Student: The target is a bacterial BrnT family toxin: MKFEWDENKAQSNLEKHKISFELAKELFKEPTVLSFQDNRFEYGEIREVAIGELYGVCLYVVFTLRGNIIRIISARKASVKERKAYYEYFKRTANRNSEENEGRGN

The starting nanobody is: QLQLQESGPGLVKPSETLSLTCTVSGGSVVSIFYYLGWIRQPPGKGLEWIGDIYNGRYPLRNPSLENRVTISVDTSKNQFSLKLSSVTAADTAVYYCARSRLTIGYERIIDVRGQGTLVTVSS

The predicted pose of the binder on its target:
Amino acid sequence: MKFEWDENKAQSNLEKHKISFELAKELFKEPTVLSFQDNRFEYGEIREVAIGELYGVCLYVVFTLRGNIIRIISARKASVKERKAYYEYFKRTANRNSEENEGRGN
Amino acid sequence: QLQLQESGPGLVKPSETLSLTCTVSGGSVVSIFYYLGWIRQPPGKGLEWIGDIYNGRYPLRNPSLENRVTISVDTSKNQFSLKLSSVTAADTAVYYCARSRLTIGYERIIDVRGQGTLVTVSS
């Protein structure tokens, strides 16, 4: 998996959001990262979003896919709403598995 | 180009388990970008999502079917499978394996679909 970005955008993102693109790159190694397609796209490349937890922080990364290359566009902490939706997605999966196995999740 | 191909019996008896396999070529069954799963279309009806698995590890299933659905991955054969237990005539449908993405609203968009295979539940 290969990564690219605009170095000027990486620097401004670090100043504004305190998140480096090097840190954002690590998020894509996490098995629990979720990615989303923004289907409101009109022209050019489809924009994508990745959300996941890294070092106790839930990150929100905007990127595009160029074949096998991930182009990072921006990175920030997830909002409270975005973080809650992320954890609810996996909580649903865990609770269902617990019910089938007669276990209790919470 | 990634291609998906369904295989399995076309006829299943009531109360038995429907079992289908999807063979993936031109891509991997494990990915942080895509969901691999199953949809079906009963005769004269719309498409119904059955379930999928994310990154080979995290299944989600249609709540109306979930206690009968098992989705699994075989990375060595680059395949994923559906088992639907305790079938009835209502489970007669064309079954498709599919690759999908999530929208920001956590809805699925199918990006690649197999040709489909008819499974008939009958004595």

Tutor: All structures and outcomes here are computed predictions, unchecked by experiment.

Student: Numbering sequentially along each chain, I'm tempted to drop the binder mutations L60S/L102M. Would I miss a better binder?

Tutor: No, predicted binding is about the same. S60 loses leucine's contact with target Y89, while M102 reaches that ring and keeps target F36 and Q37. The effects may cancel. We stay with the starting design.

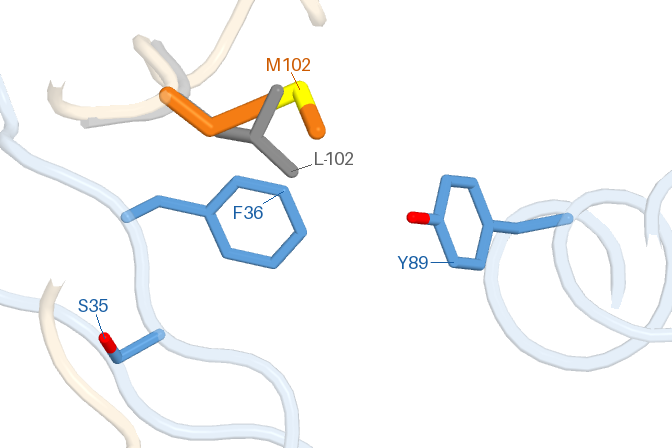
L102M near target S35, F36 and Y89, with the old side chain gray, the new orange and target residues blue. Each close-up shows one of several predicted models, with close polar atoms joined by dashes; the discussion ignores those that don't recur across predictions.

Student: True or false: L102F would cost some binding.

Tutor: True, predicted binding falls. Like leucine, F102 touches target F36 and hydrogen-bonds to Q37 through the backbones. It also reaches target Y89, so the contacts don't explain the decline.

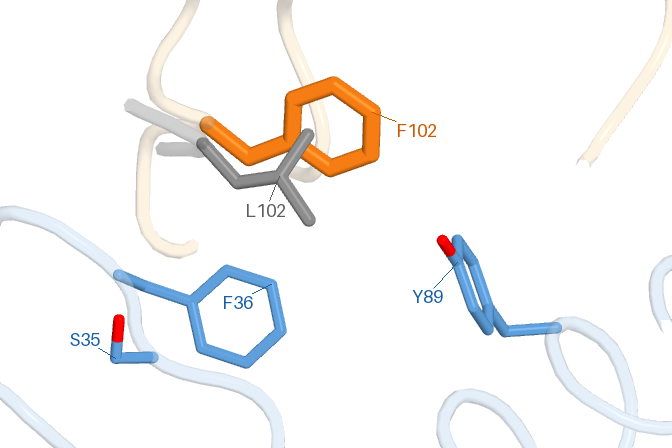
L102F near target S35, F36 and Y89.

Student: Hypothetically, would I32N/R61N make binding worse or better?

Tutor: Worse, in the prediction. In CDR1, I32 nestles against target M1, F28 and V33, whereas asparagine only hydrogen-bonds to the F28 backbone. R61N removes a salt bridge to target E100. Either loss could matter.

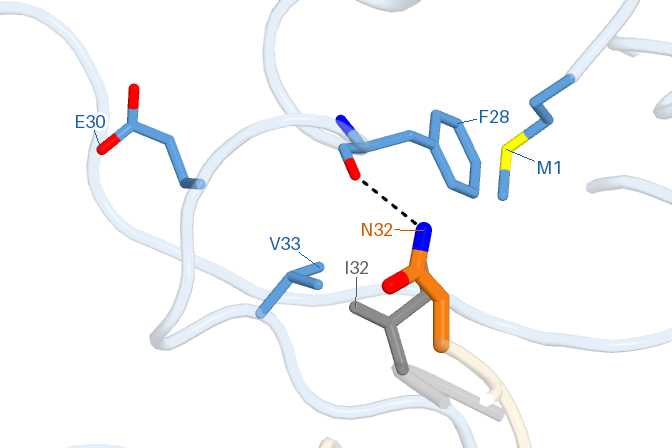
I32N near target M1, F28, E30 and V33.

Student: If we make R61Y/R101K, do we lose affinity?

Tutor: No, a large gain is predicted. In CDR2, Y61 trades the salt bridge to target E100 for contact with A94. In CDR3, K101 keeps arginine's salt bridge to target E48 and adds packing against Q37 and E48. Closer fit may help, though neither mutation can be credited alone. This becomes the best design so far.

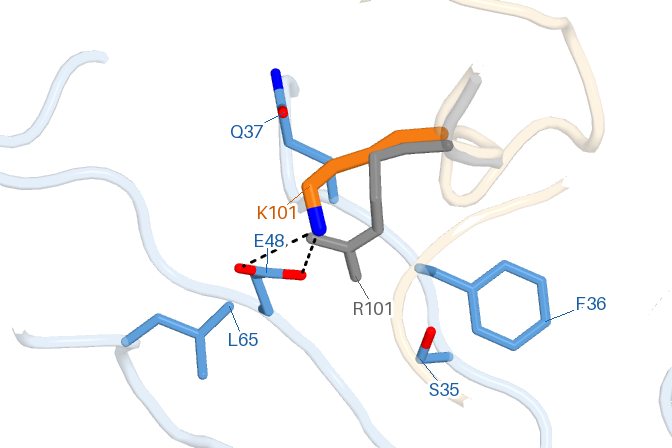
R101K near target Q37, E48 and L65.

Student: Y106L: keep or toss, binding-wise?

Tutor: Either, as modelled binding hardly changes. In CDR3, Y106 lies against target F36, A85 and Y89 and hydrogen-bonds to the A85 backbone, while leucine only grazes F36. The contacts don't explain why that loss is tolerated. Y106 stays.

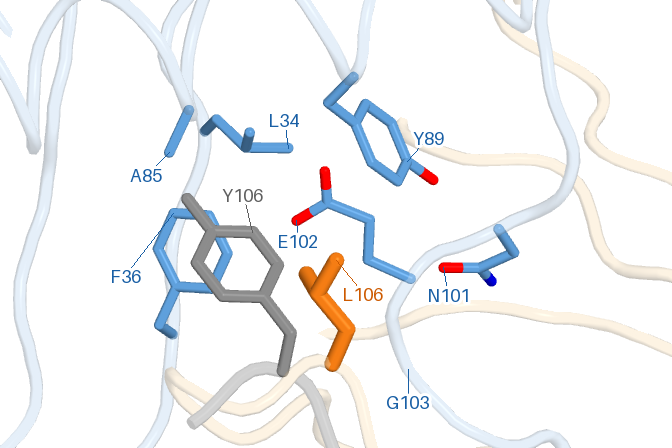
Y106L near target L34, F36, A85 and Y89.

Student: I'm tempted to drop L102Q/Y106F from the panel. Would I miss a better binder?

Tutor: No, drop it; predicted binding declines sharply. Q102 keeps target F36 and Q37 but loses Y89. F106 retains only target F36, and binder Y35 loses its hold on target L34 and S35. Since position 106 tolerates leucine, I suspect the polar glutamine beside aromatic rings, but it isn't tested alone.

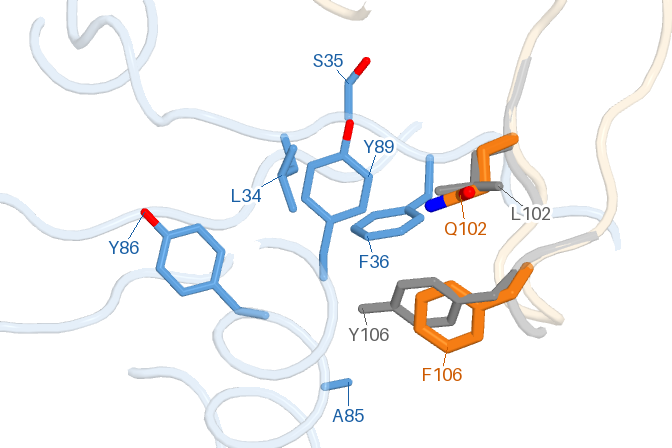
L102Q/Y106F near target F36, A85 and Y89.

Student: True or false: I104M would cost some binding.

Tutor: False; it is predicted to gain binding. In CDR3, I104 touches target F36 and D38 and forms a backbone hydrogen bond with Q37. Methionine keeps target F36 and reaches I51, E82 and A85, so its longer, flexible chain may better fill the space between strands and helix. We carry M104 forward.

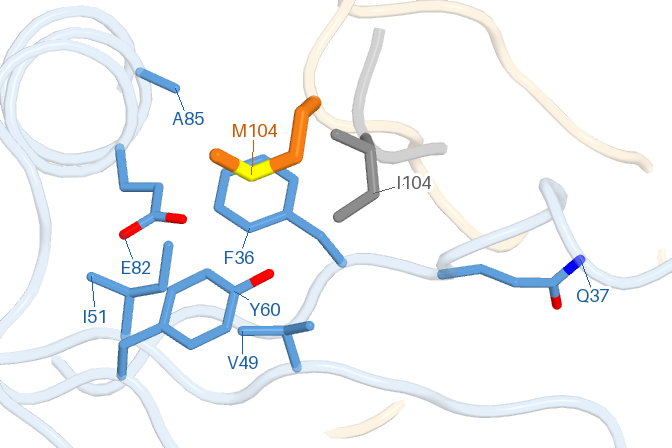
I104M near target F36, I51, E82 and A85.

Student: Would L60F make this binder worse or better?

Tutor: Much worse, by prediction. In CDR2, L60 rests on Y89 and R92 of the target helix. Phenylalanine keeps target Y89 and swaps R92 for T93, but binder Y35, Y54 and Y58 all lose contact with Y89. The bulky ring may disturb its neighbours.

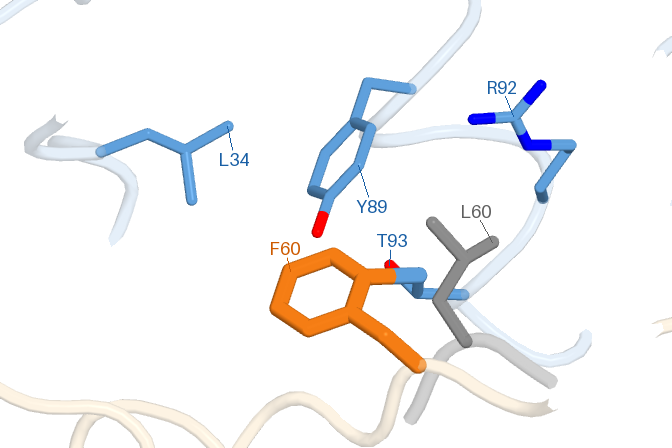
L60F near target L34, Y89, R92 and T93.

Student: If we make P59I/Y106L, do we lose affinity?

Tutor: No, computed affinity is kept. P59I moves a backbone hydrogen bond from target T93 to A94. L106 gives up tyrosine's contacts with target A85 and Y89 and leans on R92. Neither mutation is adopted here.

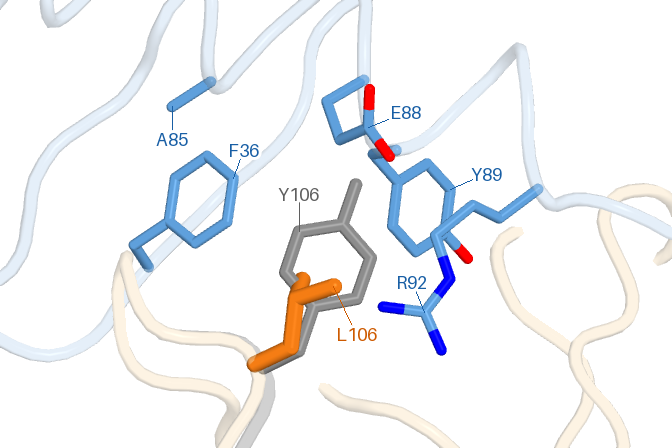
Y106L near target A85, E88, Y89 and R92.

Student: L60N/Y106G: keep or toss?

Tutor: Toss; predicted binding worsens greatly. N60 only brushes target Y89 and loses R92, while G106 loses tyrosine's hold on target A85 and Y89. Loosening both grips on that helix may be too much.

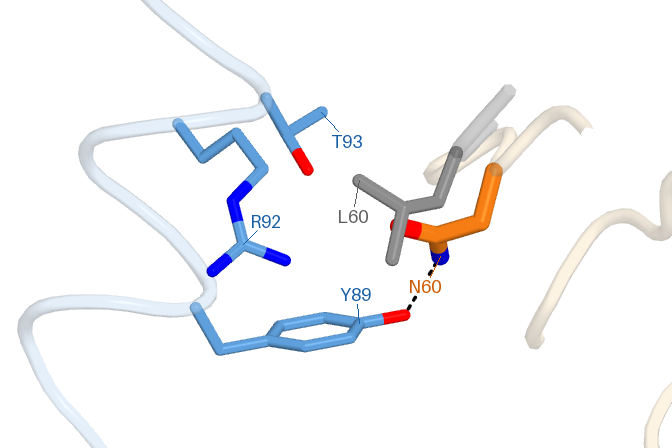
L60N near target Y89, R92 and T93.

Student: Would dropping L102H/T103V mean missing a better binder?

Tutor: No, drop it; modelled binding falls steeply. V103 sits closer to target Q37 and N39 than threonine does. However, H102 loses leucine's contact with target Y89, and binder Y35 and Y54 lose theirs too. As with glutamine, polarity at 102 is a plausible but unisolated cause.

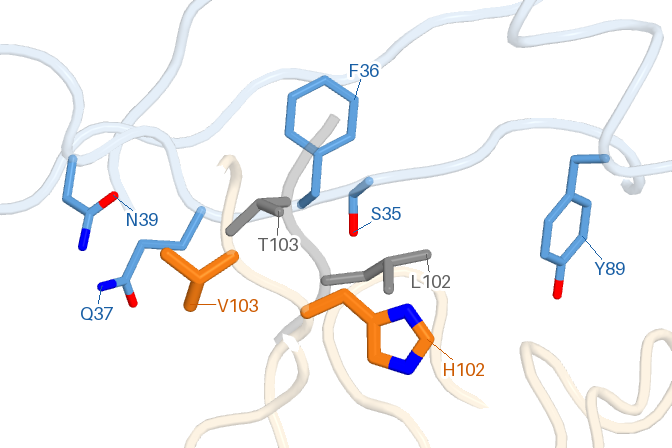
L102H/T103V near target F36, Q37, N39 and Y89.

Student: True or false: L60I would cost some binding.

Tutor: False; binding is predicted to hold about level. Isoleucine keeps target Y89 and R92 and adds T93, suggesting that a similarly sized aliphatic chain fits. L60 stays.

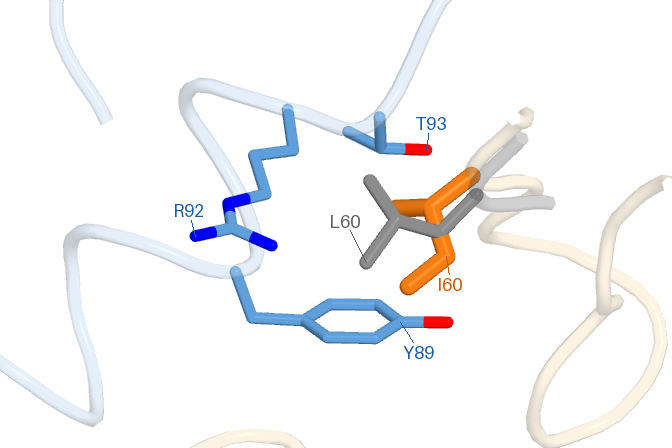
L60I near target Y89, R92 and T93.

Student: Hypothetically, would P59I/K101N bind worse or better?

Tutor: Better, the prediction says. N101 keeps target Q37 without lysine's salt bridge to E48, so that charge pair looks dispensable. I59 again bonds to the backbone of target A94 instead of T93, perhaps using the amide hydrogen that proline lacks. Credit can't be divided, and both join the best design so far.

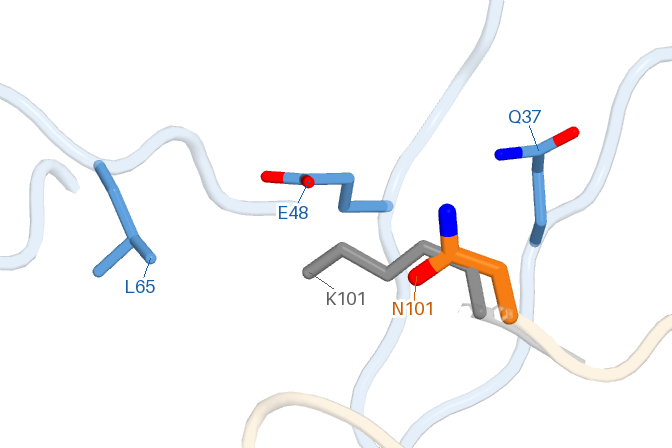
K101N near target Q37, E48 and L65.

Student: If we make Y35W/Y54M, do we lose affinity?

Tutor: Yes, predicted affinity falls a long way. Both tyrosines hydrogen-bond to the target backbone at S35, and binder Y54 also at V33. W35 instead touches target L34 and Y89, M54 touches target F90, and the binder shifts. The lost bonds may help position it.

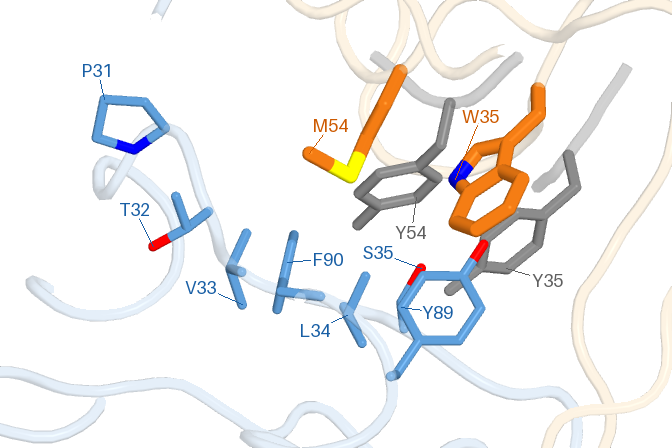
Y35W/Y54M near target V33, L34, S35, Y89 and F90.

Student: Y35H/Y106G: keep or toss, binding-wise?

Tutor: Toss; computed binding worsens. H35 stays against target Y89 and hydrogen-bonds to it instead of the S35 backbone. G106 abandons target A85, E88, Y89 and R92. Either mutation could be responsible.

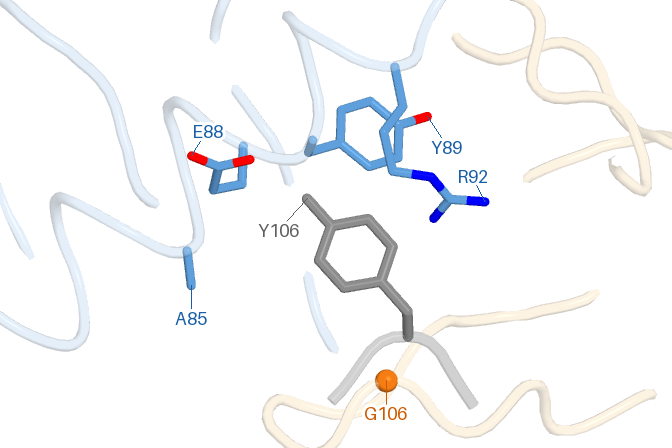
Y106G near target A85, E88, Y89 and R92.

Student: I'm tempted to drop Y54F/T103Q. Would I miss a better binder?

Tutor: No, drop it; a large decline is predicted. Q103 hydrogen-bonds to target Q37 and N39, where threonine makes little contact. But F54 lacks the hydroxyl that bonds to the target backbone at V33 and S35, and the binder moves. That again suggests, without isolating it, an anchoring role for binder Y54.

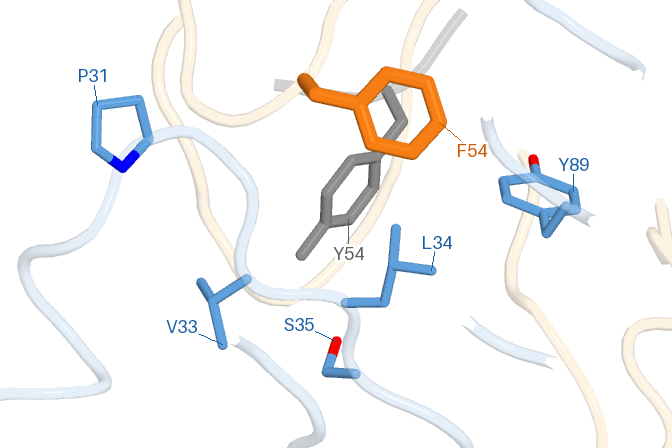
Y54F near target V33, L34, S35 and Y89.

Student: True or false: L60Y would cost some binding.

Tutor: True, much of the predicted binding is lost. Leucine touches target Y89, R92 and T93, while tyrosine keeps only T93. The binder repositions, and its Y35 loses target S35 and Y89. As with phenylalanine, a ring seems too bulky here.

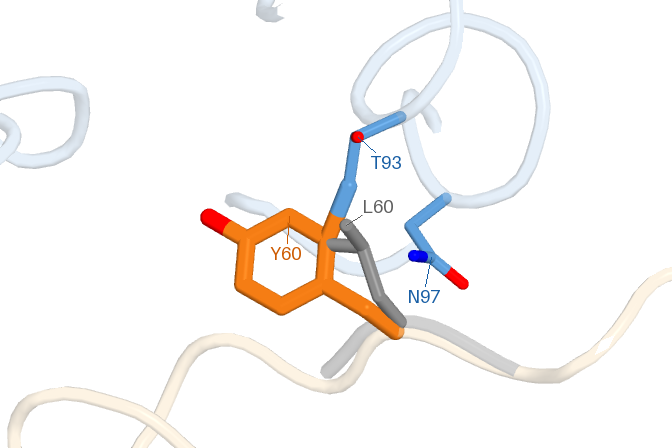
L60Y near target T93 and N97, with the old binder laid onto the new pose.

Student: Would Y34R make binding worse or better?

Tutor: Far worse, as modelled. In CDR1, Y34 only skims target S35. Arginine forms a salt bridge with target E48, but the binder shifts and its I32 loses target F28, V33 and S35. The new attraction may pull it out of place.

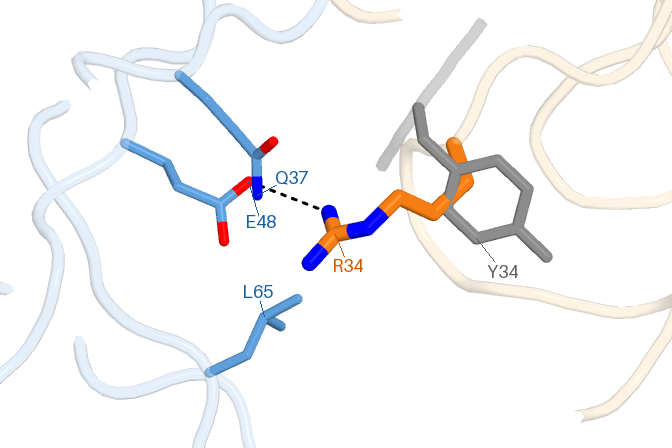
Y34R near target Q37, E48 and L65.

Student: Which design is best overall?

Tutor: The one carrying P59I/R61Y/R101N/I104M, predicted to bind far better than the start, with a confidently modelled interface: QLQLQESGPGLVKPSETLSLTCTVSGGSVVSIFYYLGWIRQPPGKGLEWIGDIYNGRYILYNPSLENRVTISVDTSKNQFSLKLSSVTAADTAVYYCARSNLTMGYERIIDVRGQGTLVTVSS

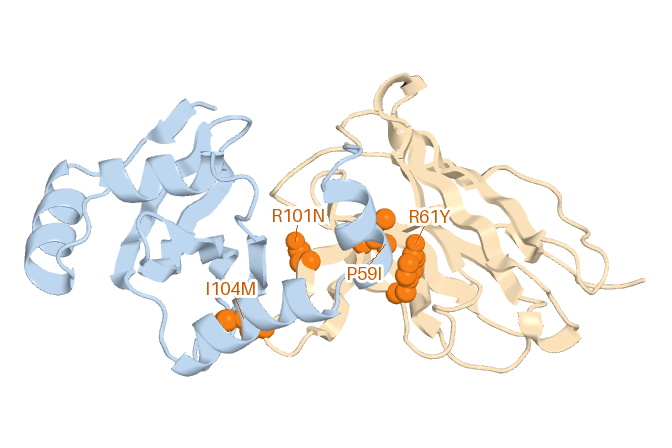
The final complex, target pale blue and binder pale orange, with side chains that differ from the start as orange spheres.

Student: What does this target want from a binder?

Tutor: The predictions favor hydrophobic packing anchored by hydrogen bonds to the target backbone. Binder I32 and F33 cover the nonpolar patch around target F28, while tyrosines at binder 35 and 54 bond to the backbone around target S35. Leucine at binder 102 spans target F36 and Y89, and methionine at 104 reaches from target F36 to the helix. Binder 60 suits leucine or isoleucine against target Y89 and R92. Binder I59, Y61 and N101 are favored, though only tested in paired mutations, and 106 accepts leucine as well as tyrosine.

The predictions disfavor aromatic rings at binder 60 or 102 and arginine at 34. On paired evidence, they also disfavor polar residues at 32 or 102, glycine at 106, and replacing Y35 or Y54. Preserving the fit around target S35, F36 and Y89 appears to matter more than adding salt bridges.